Nanobody design against Herbiconiux protein-L-isoaspartate carboxylmethyltransferase

Target sequence: MPFRTQEILTQWLEDFLAAGRAIEGTVEVLRQDGADGADTGLVVIELANAPTTLYLEPVAPGDPRWSITFLARDVDAARSPDRVSALAAELAVIAELCRHLEALSASWDAPDLRPSGGRPALL

Starting nanobody, numbered sequentially along the chain: EVQLLESGGGLVQAGDSLRLSCAASGRTFRLYAIGWFRQAPGKEREFVAAISGIHGNTYYADSVKGRFTISRDNAKNTVYLQMNSLKPEDTAIYYCAAVRFESTRNEFTEDDFDYWGQGTQVTVSS

In silico complex, binder last:
């Protein structure tokens, strides 16, 4: 049984953006299969100020703590000081998004996982 | 949307190696899982290998494990299938396919994929 749906996580992302906080790169809740009780969505960000992709997910299924993972690059990326300053500001907003997701996760009621099995909860 | 173009097929002898390329056009290549399928004459299309975009998980059909390696180069928007120790049974048209989906399981059918290339012929002579 997946813990949370792509749709719920997309709503949480949209709530963050509606509060007037802009993510300069691209952000998307990518669909995933939700194996082993994971969410059926994965928050993925492509940075504007570096050729780096990040993803955000709970530390473990059902954990209210989240982590931000920087995907490895194949090659070095040189950036000007101005670009690095912009990257720092971009990363600060992403950390705020991650804390927003943690706050919502801390108040999220897990779906009923009883063995007699209803549909996955959509709360 | 993504468009896919396979290349690198050809005629080789058993035991040879060949590398197929799947070049993707379009934005957000990193979000796509890329799979390889093959279809031999008179047979149904079958799964060969896949690589997820975000976690980079790789998956292989049992018939190719240890011989084939899938990899991706996100800077070039390209996925490679390195095929070693080729056998006559590997003769087929090879197709790459794409879907905006992060997979954590290792069972794929053609119905899991939304976008398809035109295919490239691989012929392995005995």
């Amino acid at each position: 049984m997946p813990f949370r749906t792509q749709e719920i996580l997309t709503q949480w992302l949209e709530d963050f953006l509606a509060a007037g906080r802009a993510i300069e790169g691209t952000v998307e809740v990518l669909r995933q299969d939700g194996a082993d009780g994971a969410d059926t969505g994965l928050v993925v960000i492509e940075l504007a100020n570096a050729p780096t992709t990040l993803y955000l997910e709970p530390v473990a299924p059902g954990d209210p703590r989240w982590s931000i993972t920087f995907l490895a690059r194949d090659v070095d990326a040189a950036r000007s000081p101005d670009r690095v300053s912009a990257l720092a500001a971009e990363l600060a907003v992403i950390a705020e998004l991650c804390r927003h997701l943690e706050a919502l996760s801390a108040s999220w009621d897990a779906p009923d996982l009883r063995p007699s099995g209803g549909r996955p909860a959509l709360l | 949307e993504v468009q896919l173009l396979e290349s690198g097929g050809g005629l080789v002898q058993a035991g040879d190696s060949l590398r197929l390329s799947c070049a993707a056009s379009g934005r957000t290549f990193r979000l796509y899982a890329i799979g390889w399928f093959r279809q031999a004459p008179g047979k149904e299309r079958e799964f060969v290998a896949a690589i997820s975009g975000i976690h980079g998980n790789t998956y292989y059909a049992d018939s190719v494990k240890g011989r084939f390696t899938i990899s991706r180069d996100n800077a070039k928007n390209t996925v490679y299938l390195q095929m070693n120790s080729l056998k006559p049974e590997d003769t087929a048209i090879y197709y790459c396919a794409a879907v905006r989906f992060e997979s954590t399981r290792n069972e794929f059918t053609e119905d899991d994929f939304d976008y398809w290339g035109q295919g490239t012929q691989v012929t392995v002579s005995s």

All structures and outcomes here were computed, and none was confirmed by experiment.

Trial 1. Entry for F101A; relative to the starting design, predicted binding improved. In CDR3, the phenylalanine had lain against target R31, Q32 and D33, whereas alanine reached only R31. That polar stretch of strand may have been a poor match for a bulky ring. The variant became the template, the best design so far and the base for further changes.

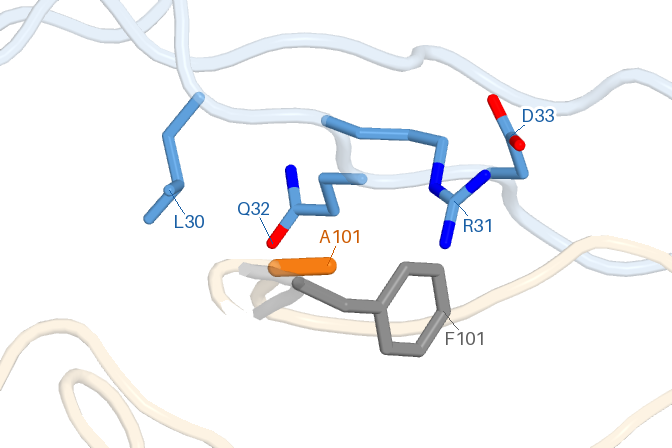
F101A beside target R31, Q32 and D33, with the old side chain in gray, the new one in orange and target residues in blue. Here and below, any dashes link polar atoms that lie close in one sampled model; only those that persist from model to model count as bonds in the text.

Trial 2. For S103R, predicted binding to the target was about steady. The CDR3 serine had hydrogen-bonded to the backbone of target D33. Arginine formed a salt bridge with D33 instead but brought its positive charge near target R31, so gains and losses may have cancelled. The template kept serine.

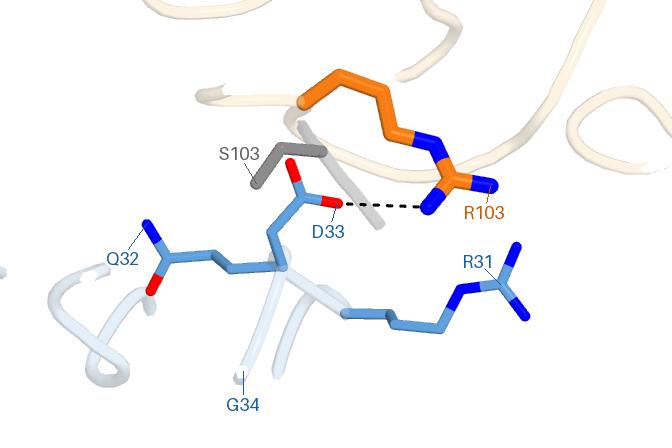
S103R with target R31 to G34.

Trial 3. Under the R27S, I54P, R100F and T104A variant, interaction was predicted to be strongly disfavoured. The complex could not be modelled reliably, and the template stood. The changes removed salt bridges from binder R27 (CDR1) to target E46 and from binder R100 (CDR3) to target E28 and E46. They also replaced I54 (CDR2), which had rested on target L42 and Y55, and the marginally involved T104. No single cause could be separated.

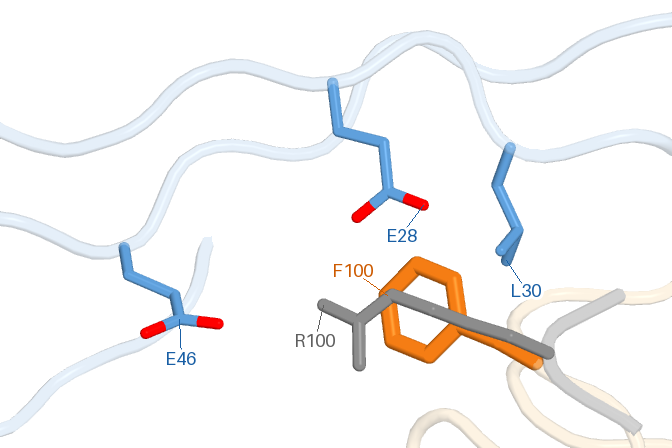
R100F laid onto the template's pose, near target E28, L30 and E46.

Trial 4. Predicted affinity after E102S and T104K: reduced. Binder E102 had paired backbone to backbone with target R31 and leaned on target Q32 and L42; serine only grazed R31. K104 found no lasting partner. The nanobody shifted, losing contacts that included binder H55 with target Y55 and binder S103 with the target D33 backbone. The longer glutamate may have helped seat CDR3, and both changes were dropped.

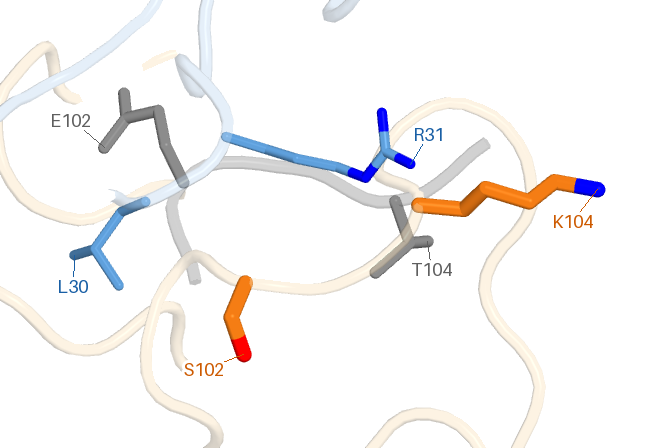
E102S and T104K near target L30 and R31, with the old binder laid onto the new pose.

Trial 5. Entry for R30W and A101W; relative to the template, predicted binding deteriorated. In CDR1, W30 kept the arginine's contact with target L71 and added a hydrogen bond to target T53. W101 reached target R31 and D33, and CDR3 gained backbone bonds to D33. These gains did not explain the decline, although a cost for bulk at binder position 101 would fit trial 1. Neither change was kept.

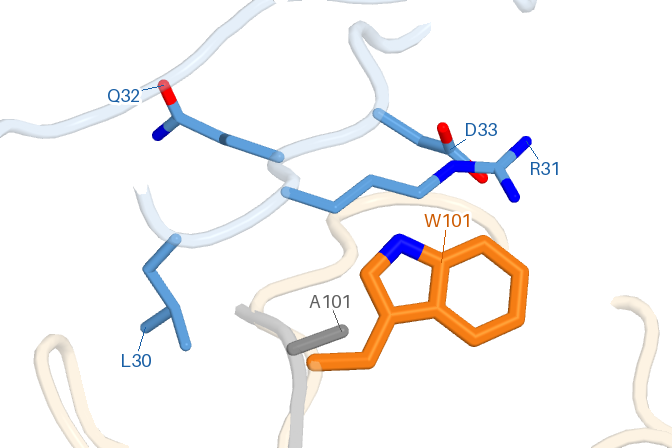
A101W with target L30 to D33.

Trial 6. For R100Y and A101F, predicted binding was much lower, and the template stayed. Y100 hydrogen-bonded to target E28 and touched target L30, but a neutral ring could not replace the salt bridges to target E28 and E46. F101 returned to its original contacts, undoing trial 1. The lost charge probably compounded that reversal.

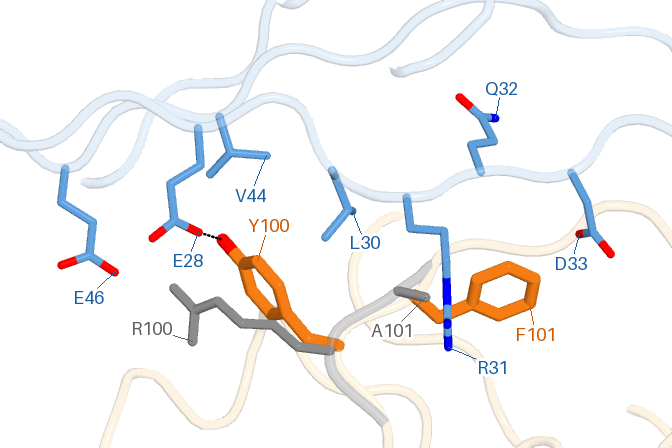
R100Y and A101F with target E28, L30 to D33, V44 and E46.

Trial 7. Under the R30W and L31V variant, interaction was predicted to be disfavoured. The pose moved, and W30 lay against target E46 and T53 instead of L71. Binder L31 had rested on target V44, but the shorter valine only brushed V44 and target L30. Looser hydrophobic packing or the tryptophan could have been responsible, and both changes were discarded.

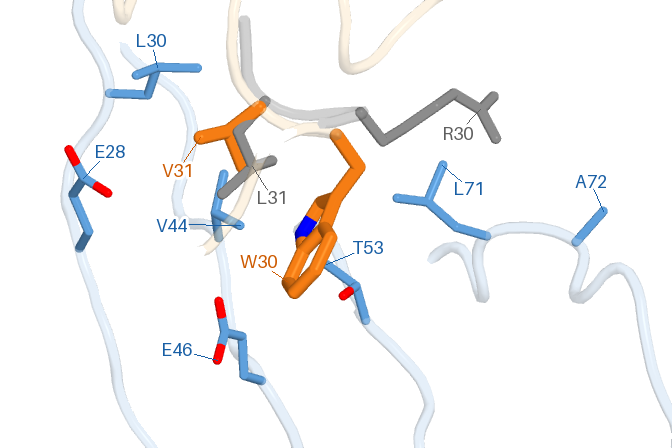
R30W and L31V among target L30, V44, E46, T53 and L71.

Trial 8. Predicted affinity after R27K, R100N, S103R and R105I: sharply reduced. No dependable binding position emerged, and the template was retained. S103R alone had been neutral, and K27 preserved a positive charge. That left the loss of binder R100's salt bridges, or of binder R105 beside target D33, as likelier causes.

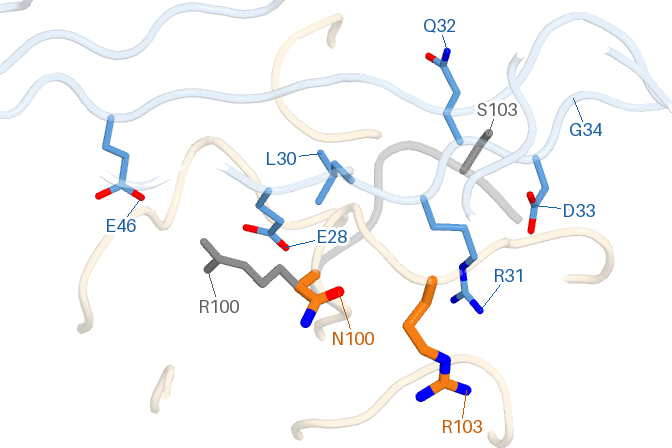
S103R and R100N laid onto the template's pose, near target E28, R31, D33 and E46.

Trial 9. Entry for H55R, A101P, E102K and S103T; relative to the template, predicted binding deteriorated greatly. The pose was too uncertain to interpret, and nothing was kept. In CDR2, H55 had touched target Y55 and hydrogen-bonded to target E57. The other changes altered the CDR3 segment running along target R31 to D33, where proline might have distorted the backbone and lysine might have repelled R31.

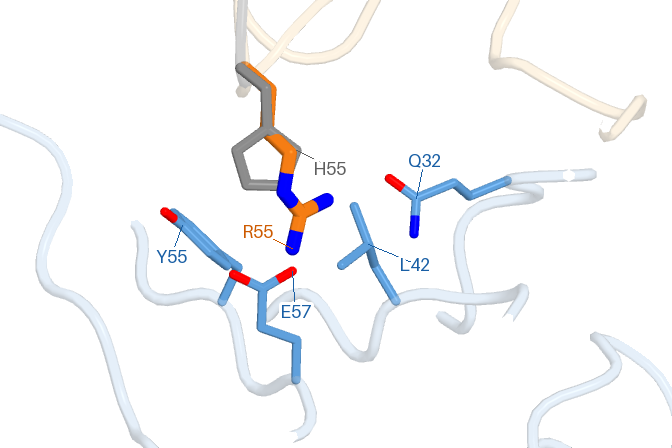
H55R laid onto the template's pose, near target Q32, L42, Y55 and E57.

Trial 10. For I54W, predicted binding was far lower, with no credible placement on the target. The isoleucine had sat against target L42 and Y55 on the face of the sheet. Tryptophan was also hydrophobic but presumably too large for that spot, so the template kept isoleucine.

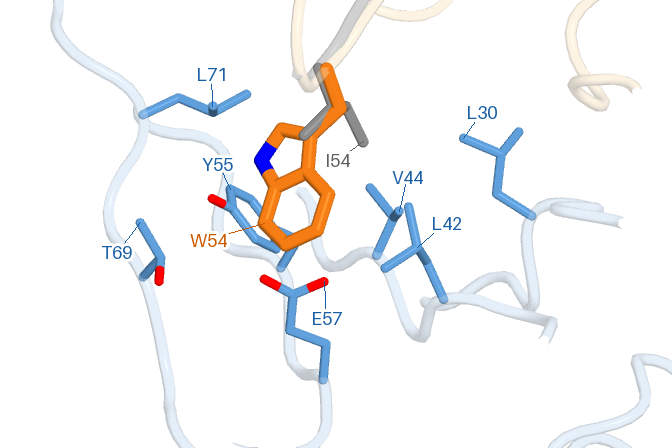
I54W laid onto the template's pose, near target L42, V44, Y55 and L71.

Trial 11. Under the L31Q, I54Y, R100E and E102H variant, interaction was predicted to be heavily disfavoured. The changes put a polar group where binder L31 had met target V44, a ring in place of I54, and an acid where R100 had faced target E28 and E46. They also replaced E102 beside target R31. Any could have contributed, since the modelled complex was unreliable. The template was unchanged.

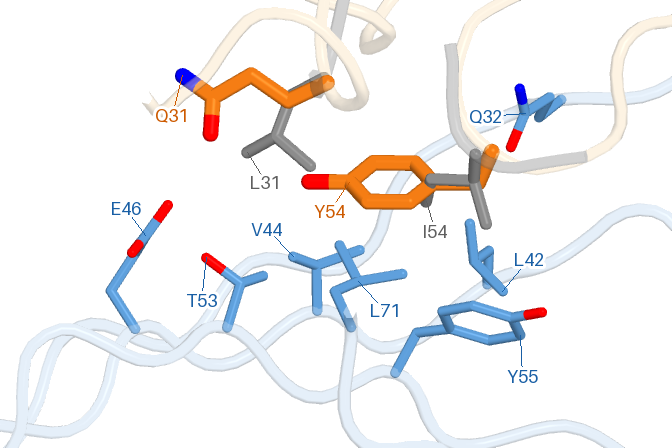
I54Y and L31Q with target L42, V44, E46, Y55 and L71.

Trial 12. Predicted affinity after L31Y and H55K: improved. Where leucine had reached only target V44, Y31 spread across target E28, L30, V44 and E46 and hydrogen-bonded to E46. K55 kept the contact with target Y55, formed a salt bridge with target E57, touched target L42 and hydrogen-bonded to target Q32. Both seemed suited to hydrophobic patches edged by acids, though neither was tested alone. The pair entered the template.

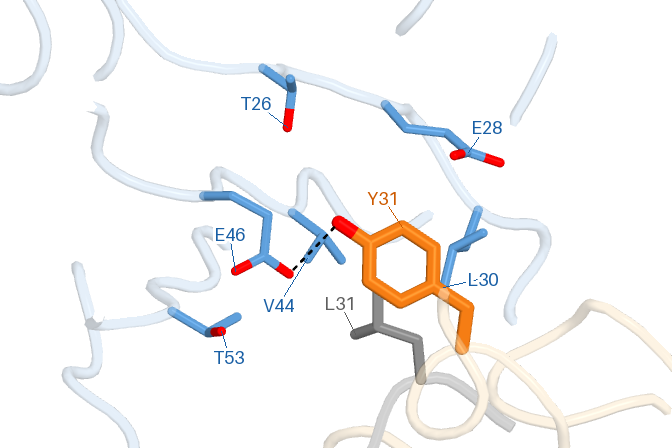
L31Y with target E28, L30, V44 and E46.

Trial 13. Entry for K55Y and R100I; relative to the template, predicted binding deteriorated severely. The two changes removed the positive charges paired with target E57 and E28, respectively, which plausibly explained why no convincing pose was found. Neither was carried forward.

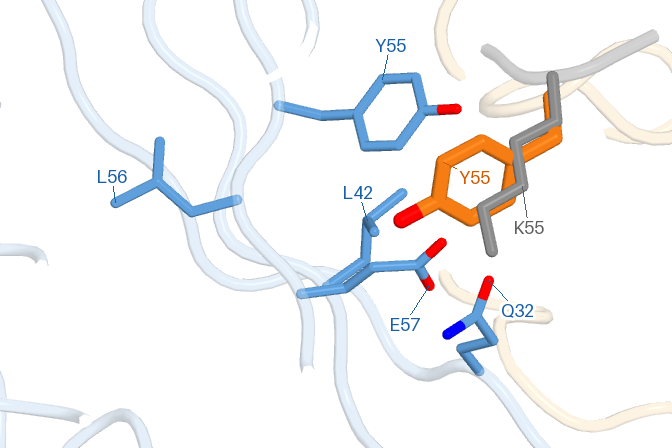
K55Y laid onto the template's pose, near target Q32, L42, Y55 and E57.

Trial 14. For I54Y, predicted binding was much lower, and the nanobody's position became uncertain. Binder I54 had by then nestled against target L42, V44 and Y55. Together with trial 10, this suggested that the site could not accommodate a large aromatic ring. Isoleucine stayed.

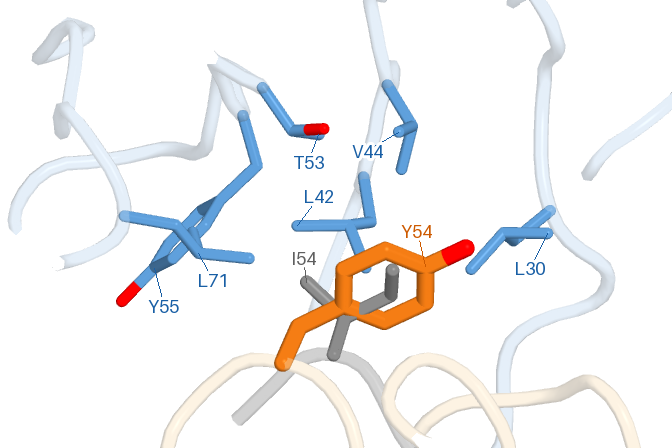
I54Y with target L30, L42, V44, Y55 and L71.

Trial 15. Under the K55G and R105H variant, interaction was predicted to be strongly disfavoured. No trustworthy complex resulted, and the template held. Glycine removed the side chain that had engaged target Q32, L42, Y55 and E57. Binder R105 had only skimmed target D33, so losing the lysine was the likelier cause.

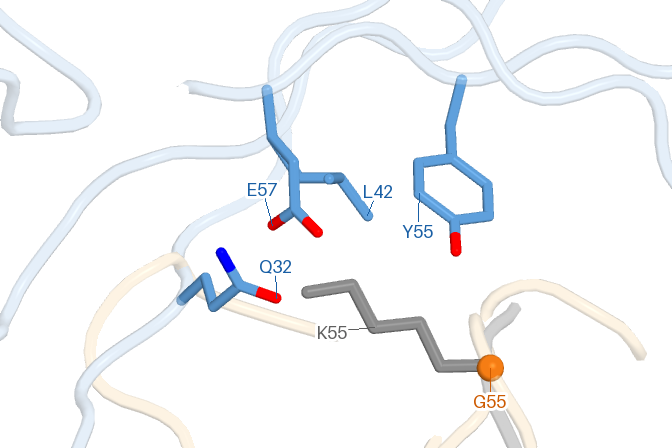
K55G laid onto the template's pose, near target Q32, L42, Y55 and E57.

Trial 16. Predicted affinity after R30H, A33S, G53A and E107D: improved. H30 hydrogen-bonded to target E46, whereas the arginine had bonded to target T53, and binder I54 gained contact with target L71. Binder positions 33, 53 and 107 had no persistent target contact before or after, though they may have influenced loop shape. The credit could not be divided, and all four changes were kept.

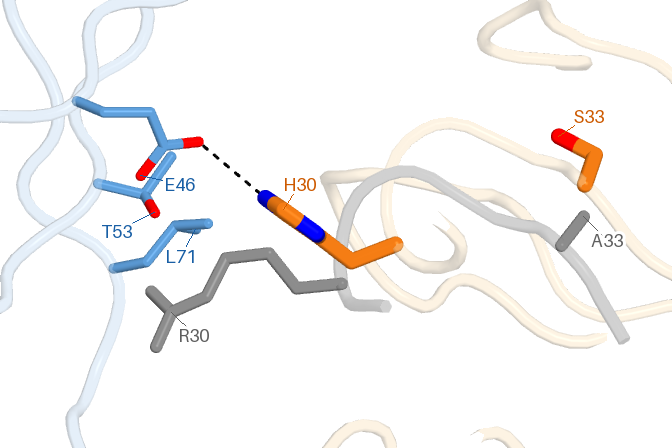
R30H and A33S, shown with target E46, T53 and L71.

The best design overall came from trial 16 and carried R30H, L31Y, A33S, G53A, H55K, F101A and E107D. It was predicted to bind far better than the starting nanobody, with moderate confidence in the modelled interface.

Final sequence: EVQLLESGGGLVQAGDSLRLSCAASGRTFHYYSIGWFRQAPGKEREFVAAISAIKGNTYYADSVKGRFTISRDNAKNTVYLQMNSLKPEDTAIYYCAAVRAESTRNDFTEDDFDYWGQGTQVTVSS

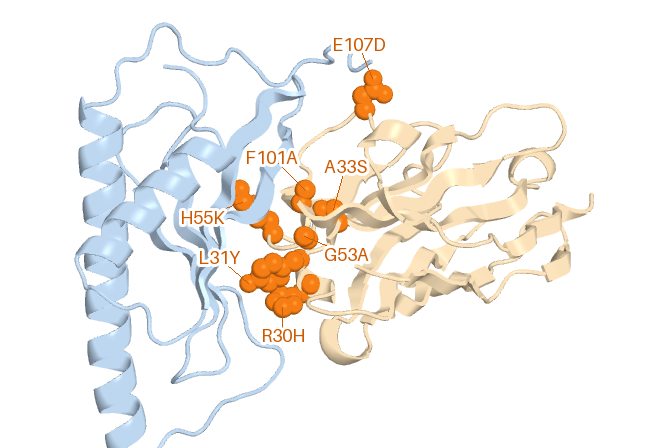
The final complex, with the target in pale blue, the binder in pale orange and side chains that differ from the start as orange spheres.

The predictions favoured a binder that covered the target's hydrophobic sheet and met the surrounding acids with positive charges or hydrogen bonds. At binder position 54 they favoured a compact aliphatic side chain, isoleucine, against target L30, L42, V44, Y55 and L71. Binder Y31 supplied a ring over target L30 and V44 and shared target E46 with binder H30 through hydrogen bonds. Binder K55 and R100 supplied salt bridges to target E57 and E28. In CDR3, a small A101 was preferred, with E102 pairing its backbone to target R31 and D33, and S103 and T104 hydrogen-bonding to D33.

The clearest things to avoid were large aromatics at binder positions 54 and 101. Predicted binding also fell in every variant that replaced R100, E102 or K55, or put tryptophan at binder position 30, although those changes always came with others.